The target is an LPP20 family lipoprotein from Alteromonadales, with the sequence: MKKISIVAATCLFLGACSSHESKPIMLESTDSVPNWVLNPNVDNALAAASCVPWSGNLSIDKAQSLAMARAEIAQQINLKVSVLDKMYQRKLEADDRQNIGGTFEQVSKQISQQTLVNTKASKVEFAKIDGKKQLCTLVTLSENKSDLLFEQLVGKSGANIDPTSKAALYEEFRAQKASKELEVELKKLNSQG

The starting binder, a miniprotein of 63 residues, has the sequence: GGTSITTIITIITTAITMTARYRETSRSLRRVMRRKGLSRRERRRVLRRQRRNLLGALRLLIQ

This is the structural model for those sequences.
Amino acid sequence: MKKISIVAATCLFLGACSSHESKPIMLESTDSVPNWVLNPNVDNALAAASCVPWSGNLSIDKAQSLAMARAEIAQQINLKVSVLDKMYQRKLEADDRQNIGGTFEQVSKQISQQTLVNTKASKVEFAKIDGKKQLCTLVTLSENKSDLLFEQLVGKSGANIDPTSKAALYEEFRAQKASKELEVELKKLNSQG
Amino acid sequence: GGTSITTIITIITTAITMTARYRETSRSLRRVMRRKGLSRRERRRVLRRQRRNLLGALRLLIQ
Repeated sequence: MKKISIVAATCLFLGACSSHESKPIMLESTDSVPNWVLNPNVDNALAAASCVPWSGNLSIDKAQSLAMARAEIAQQINLKVSVLDKMYQRKLEADDRQNIGGTFEQVSKQISQQTLVNTKASKVEFAKIDGKKQLCTLVTLSENKSDLLFEQLVGKSGANIDPTSKAALYEEFRAQKASKELEVELKKLNSQG
Repeated sequence: GGTSITTIITIITTAITMTARYRETSRSLRRVMRRKGLSRRERRRVLRRQRRNLLGALRLLIQ
């Protein structure tokens, strides 16, 4: 009879154990993630960041992190080239000239690899992400290097572009936009058919 | 010339390794961003960019 009361008290102790969401992970105290990993922005430059898990080998980890960040820069360039190409095609159509499509996109494959060699790892840092050591890199392509890319693109395309049209294309190429914004602009140009 | 079997195996091995490291980093970033209280939209933006980085790197690798 008296032992029934003891069982009731034990149930109250089980309720107290529910505080074990206390597996707190100490989530905030041990992590260090550079802001430029979450939001890679550099004035007057294209920027991209990447992290890889630390393997103990700096050369391998840096090379892989750089390759991924450089690939993001290449994608940003490819989107810019696609917008540029569609703008030029629409100008040809507006002037009642033959629209051949892909004027600048064809050339971009030939020069994009050399342009990626011109990108630099402006930051290389360790981070602690979810308790794991990571090697992070920030890669930039300066405005000057982007200007060289534009001139190579126009020069190798073989397109006969009047100076006014070239100036307009140059200003659009220099405009720094997030990849998502470039994709939206490209969709608008494709739909204006 | 041409592409050797060793070159093809190296490309495949490299792609598998890059994909595995991407998946590990993405899981870790997702957890940290949740703990920091970033919105779902912000988390998706970061993770989508990471996926694009991988896909771009794989595209350059097989070029």

Two binder helices cover the site. The first lies against target strand residues Cys51 to Pro53, Ile129, Lys132 and Gln134, and reaches the acidic loop residues Asp31 and Asp130. The second meets target Leu38 and a helical surface bearing Met68, Ala71, Glu72 and Gln75. All structures and binding effects described here, however plausible, are computed rather than measured. Each design is made from the baseline, the best sequence so far, and judged against it.

The replacement Arg21Ile, in the first helix, is predicted to be deleterious. The arginine rests against target Val52 and Pro53, hydrogen-bonds to Gln64 and the Pro53 backbone, and forms a salt bridge with Asp61. An isoleucine side chain can supply none of these polar interactions, which may be why the variant has no reliably modelled position on the target.

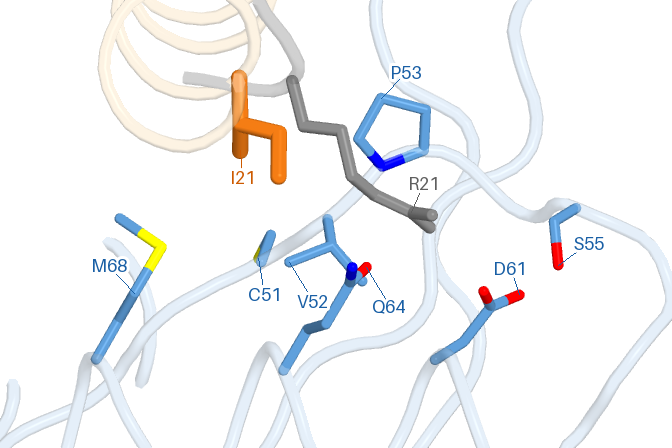
Arg21Ile is shown near target Pro53, Asp61 and Gln64, with the old side chain gray, the new one orange and target residues blue. In every panel, a dashed line is a polar contact in that particular model; the description keeps to bonds found in a majority of the models.

Together, Glu24Leu, Arg35Lys, Arg45Ala and Val46Pro are computed to be unfavorable. In the baseline, binder Glu24 pairs with target Lys132, and binder Arg35 with target Asp31 and Asp130. On the second helix, Val46 leans on target Leu38, which Arg45 only grazes. The variant's placement is uncertain. A lost charge pair and a proline within a helix are both plausible causes, but no replacement can be singled out.

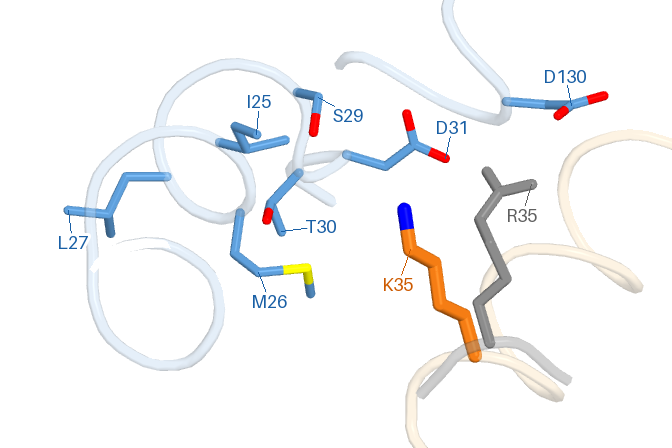
Arg35Lys is shown with target Leu27, Asp31 and Asp130.

Val32Ile is expected to hurt. The valine, on the first helix, fits against target Asp31, Ile129 and Asp130. Isoleucine adds just one methylene group, yet no convincing complex emerges, suggesting that there is little spare room here.

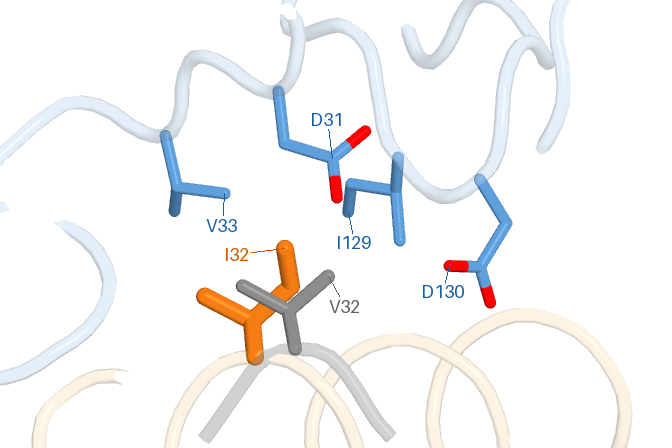
Val32Ile appears among target Asp31, Val33, Ile129 and Asp130.

The design carrying Arg35Met is predicted to be deleterious. Binder Arg35 touches target Leu27 while bridging Asp31 and Asp130. Methionine keeps a long, flexible chain but has no charge to offer the two carboxylates, a likely reason that the binder finds no well-defined orientation.

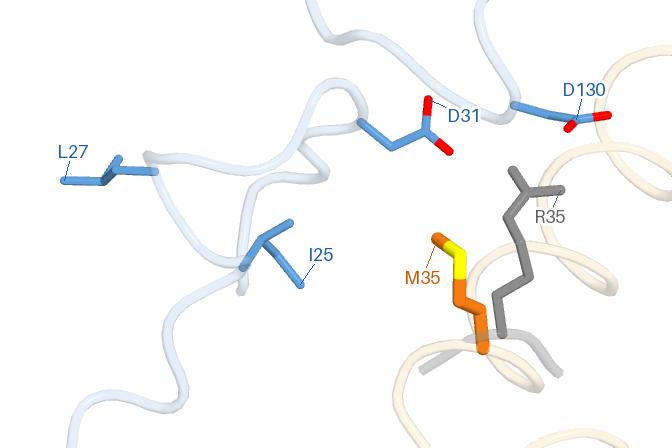
Arg35Met is drawn beside target Ile25, Leu27, Asp31 and Asp130.

Combining Thr3Ile, Thr17Glu, Arg23Leu and Ser26Arg is computed to be unfavorable. Binder Thr3 lies in a loop and the others in the first helix. Only Thr17 has even a marginal contact, with target Gln64. The variant cannot be placed with confidence, and the baseline contacts do not explain why.

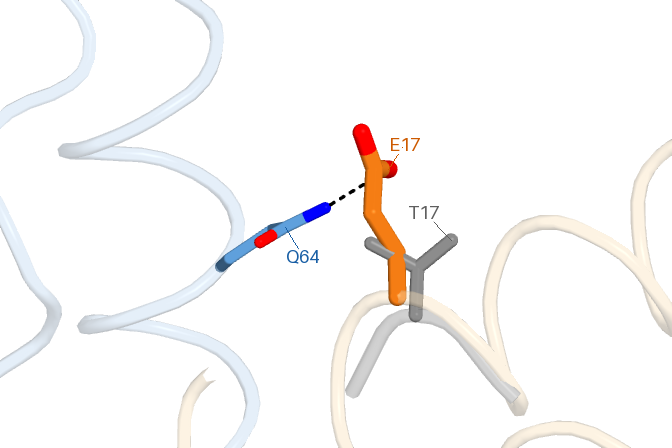
Thr17Glu is shown next to target Gln64.

In the second helix, Val46Arg is expected to hurt. Valine makes a nonpolar contact with target Leu38, whereas the arginine variant has no dependable binding geometry. A long, charged side chain is probably a poor partner for this leucine.

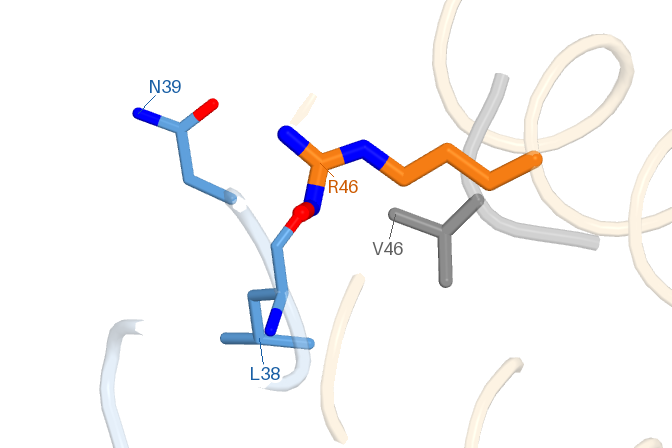
Val46Arg appears with target Leu38 and Asn39.

Glu24Asn is predicted to be deleterious. The glutamate lies against target Pro53 and forms a salt bridge with Lys132. With the shorter, uncharged asparagine, the arrangement of the complex is left in doubt. Loss of the charge pair is a reasonable explanation, and it also fits the earlier design containing Glu24Leu.

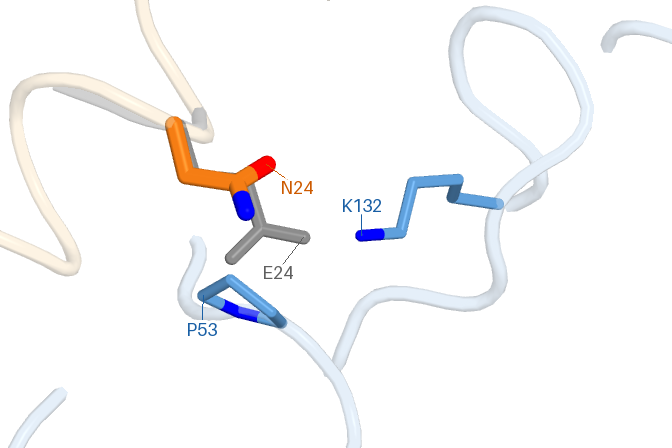
Glu24Asn is superimposed on the baseline's pose, beside target Pro53 and Lys132.

Val32Ala is computed to be favorable, and this design becomes the baseline. Where valine presses against target Asp31, Ile129 and Asp130, alanine only brushes those residues and Val33. Elsewhere, binder Arg52 loses its packing against target Gln75, as does binder Leu60 against target Leu116. Less contact can thus accompany a better prediction. Taken with Val32Ile, the result suggests that a small side chain lets the first helix settle more comfortably.

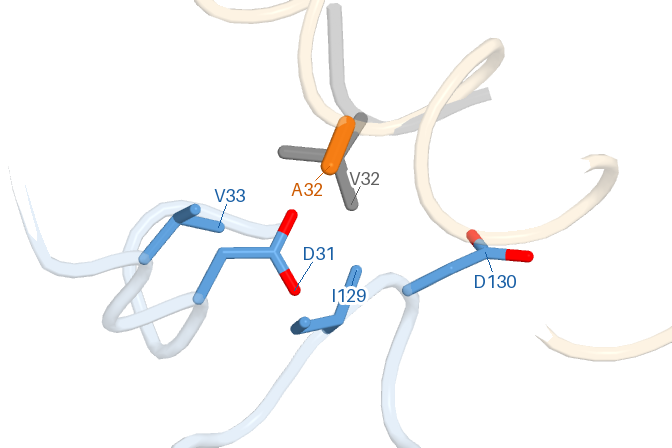
Val32Ala is drawn among target Asp31, Val33, Ile129 and Asp130.

Asn53Leu, in the second helix, is predicted to be beneficial and is carried forward with Ala32. The asparagine hydrogen-bonds to target Glu72 and the Ala49 backbone while touching Met68 and Glu72. Leucine gives up those bonds and nestles against target Ser50, Met68 and Glu72. Binder Arg49 also loses its hydrogen bond to the target Val37 backbone and its contact with Glu72. The larger side chain may fill the space well enough to outweigh these losses.

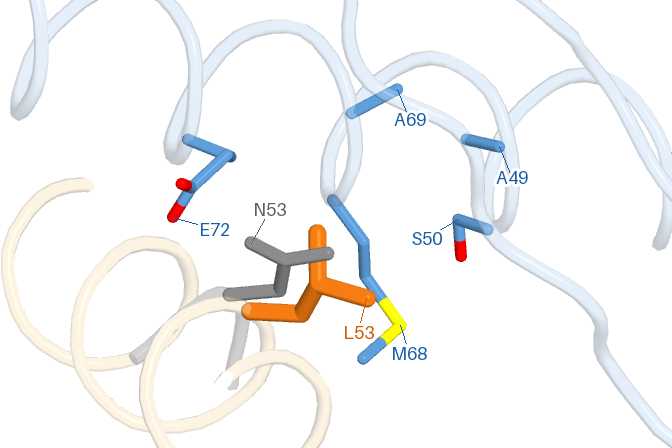
Asn53Leu is shown with target Ala49, Ser50, Met68 and Glu72.

The effect of Ser28Asp is predicted to be neutral, so the baseline keeps serine. This first-helix residue contacts target Ile129. Aspartate retains that contact and adds a salt bridge to target Lys132 and a hydrogen bond to Gln134. However, it also sits near the like charge of target Asp130, and binder Glu24 loses its own bridge to Lys132. The gains and costs appear to cancel.

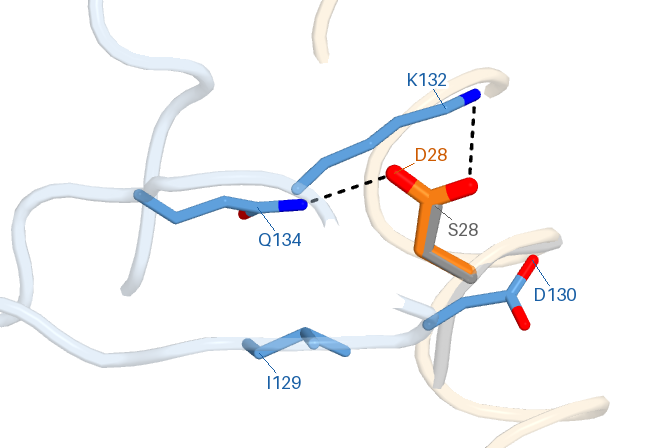
Ser28Asp appears beside target Ile129, Asp130, Lys132 and Gln134.

Ala32Arg is expected to hurt severely. The alanine sits against target Asp31, and with arginine no trustworthy complex is obtained. Although the nearby aspartates might seem to invite a positive charge, size probably dominates: alanine fares better than valine, and both larger residues are unfavorable.

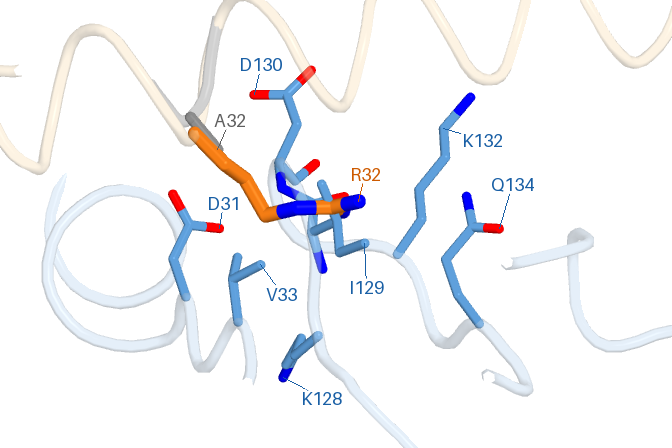
Ala32Arg is overlaid on the baseline's pose, near target Asp31, Val33, Ile129 and Asp130.

Leu38Val, in the loop between the binder's helices, is computed to be unfavorable. Binder Leu38 makes glancing contact with the target's own Leu38, while the shorter valine makes no persistent contact. So faint an interaction explains the result only weakly.

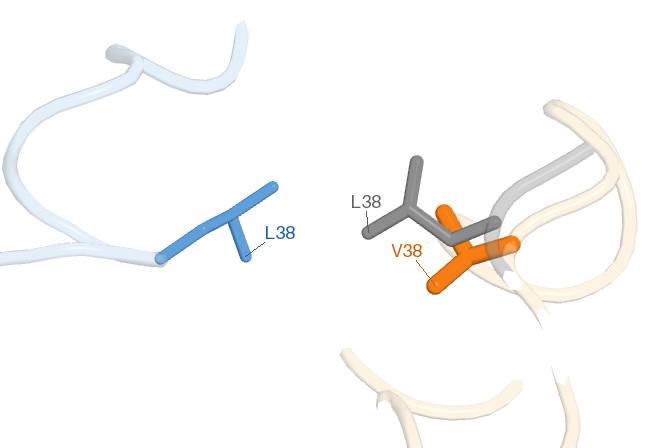
The binder's Leu38Val is shown opposite target Leu38.

Arg52Met is predicted to be strongly deleterious. In the current baseline, this second-helix arginine lies along target Glu72 and forms a salt bridge with it, while its backbone hydrogen-bonds to target Gln75. Methionine merely skims target Glu72, Gln75 and Glu183. A new hydrogen bond from binder Arg59 to target Gln75 apparently cannot make up for removing a positive side chain from these acidic surroundings.

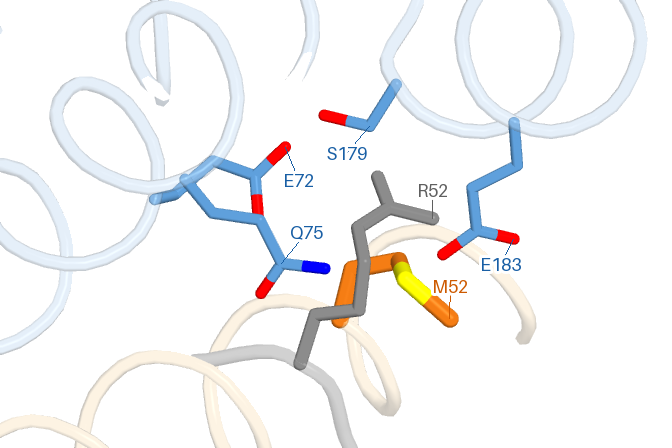
Arg52Met is drawn with target Glu72, Gln75, Ser179 and Glu183.

In the first helix, Leu29Lys is computed to be highly unfavorable. Leucine makes a hydrophobic contact with target Ile129, and the lysine variant has no clear docking position. The likely cost is that of stripping water from a charged group to set it against a nonpolar surface.

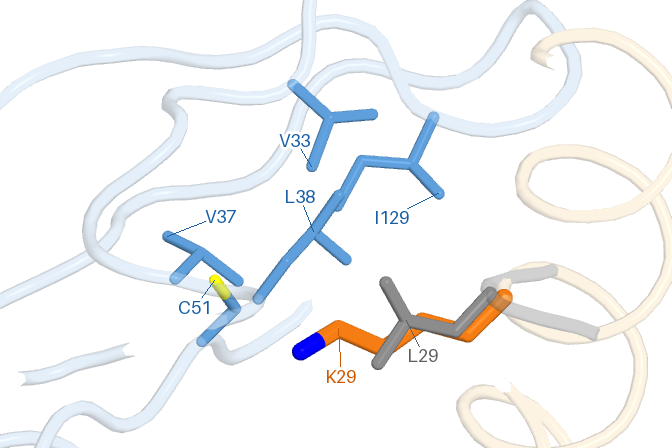
Leu29Lys is laid onto the baseline's pose, among target Val33, Val37, Leu38, Cys51 and Ile129.

Arg52Tyr is expected to hurt greatly. The arginine's interactions with target Glu72 and Gln75 give way to a contact with Ser179 and a hydrogen bond to Glu183. As with methionine, a large neutral residue seems a poor substitute for arginine, even when it finds new partners.

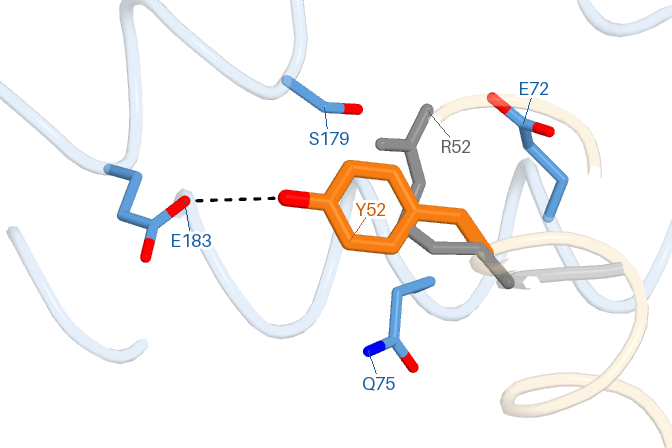
Arg52Tyr appears with target Glu72, Gln75, Ser179 and Glu183.

The combination of Arg21Asn, Leu38Val, Leu47Gln and Leu53Gln is predicted to be beneficial, and all four replacements enter the baseline. Binder Gln53 keeps leucine's contacts with target Met68 and Glu72 and hydrogen-bonds to Ser50, Glu72 and the Ala49 backbone. Binder Asn21 still touches target Pro53 and hydrogen-bonds to Gln64, but lacks arginine's bonds to Asp61 and the Pro53 backbone. Neither Val38 nor Gln47 of the binder steadily engages the target.

Other contacts shift as well. Target Leu38 gains binder Leu29 as a partner and loses Val46. Binder Arg49 recovers its interactions with target Val37 and Glu72, while binder Arg52 loses its salt bridge, so that bridge alone is unlikely to explain arginine's value there. Gln53 may unite leucine's bulk with asparagine's hydrogen bonding, but the gain belongs to the whole set, which includes a replacement, Leu38Val, that is unfavorable alone.

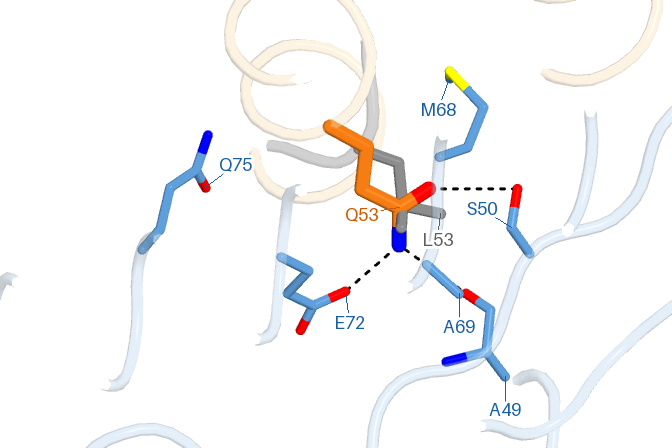
Leu53Gln is shown with target Ala49, Ser50, Met68 and Glu72.

The best design overall carries Arg21Asn, Val32Ala, Leu38Val, Leu47Gln and Asn53Gln. It is computed to be far more favorable than the start, with a confidently modelled interface, and its sequence is: GGTSITTIITIITTAITMTANYRETSRSLRRAMRRKGVSRRERRRVQRRQRRQLLGALRLLIQ

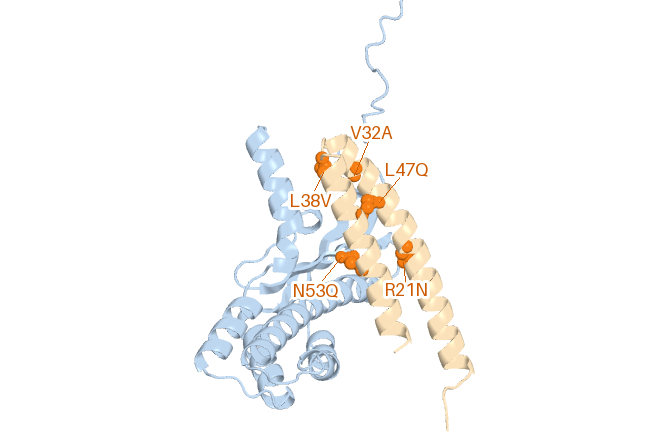
The whole final complex is shown with the target pale blue, the binder pale orange and side chains that differ from the start as orange spheres.

On the binder's first helix, the predictions favor a small residue at position 32 and a hydrophobic one at 29, facing target Leu38 and Ile129. Complementary charges flank them: binder Glu24 for target Lys132, and binder Arg31 and Arg35 for the acidic patch around target Asp130. Position 21 appears to suit a polar side chain able to hydrogen-bond to target Gln64.

On the second helix, they favor arginine at 52, valine over arginine at 46, and leucine or glutamine at 53 against target Met68 and Glu72, with glutamine supported only in combination. Binder Arg49 bonds to the target backbone, and binder Leu54, Ala57 and Leu60 cover target Met68 and Ala71, although these positions are not varied. The changes to avoid for predicted binding are added bulk at 32, a charge at 29, and neutral replacements for the charged residues at 24, 35 and 52.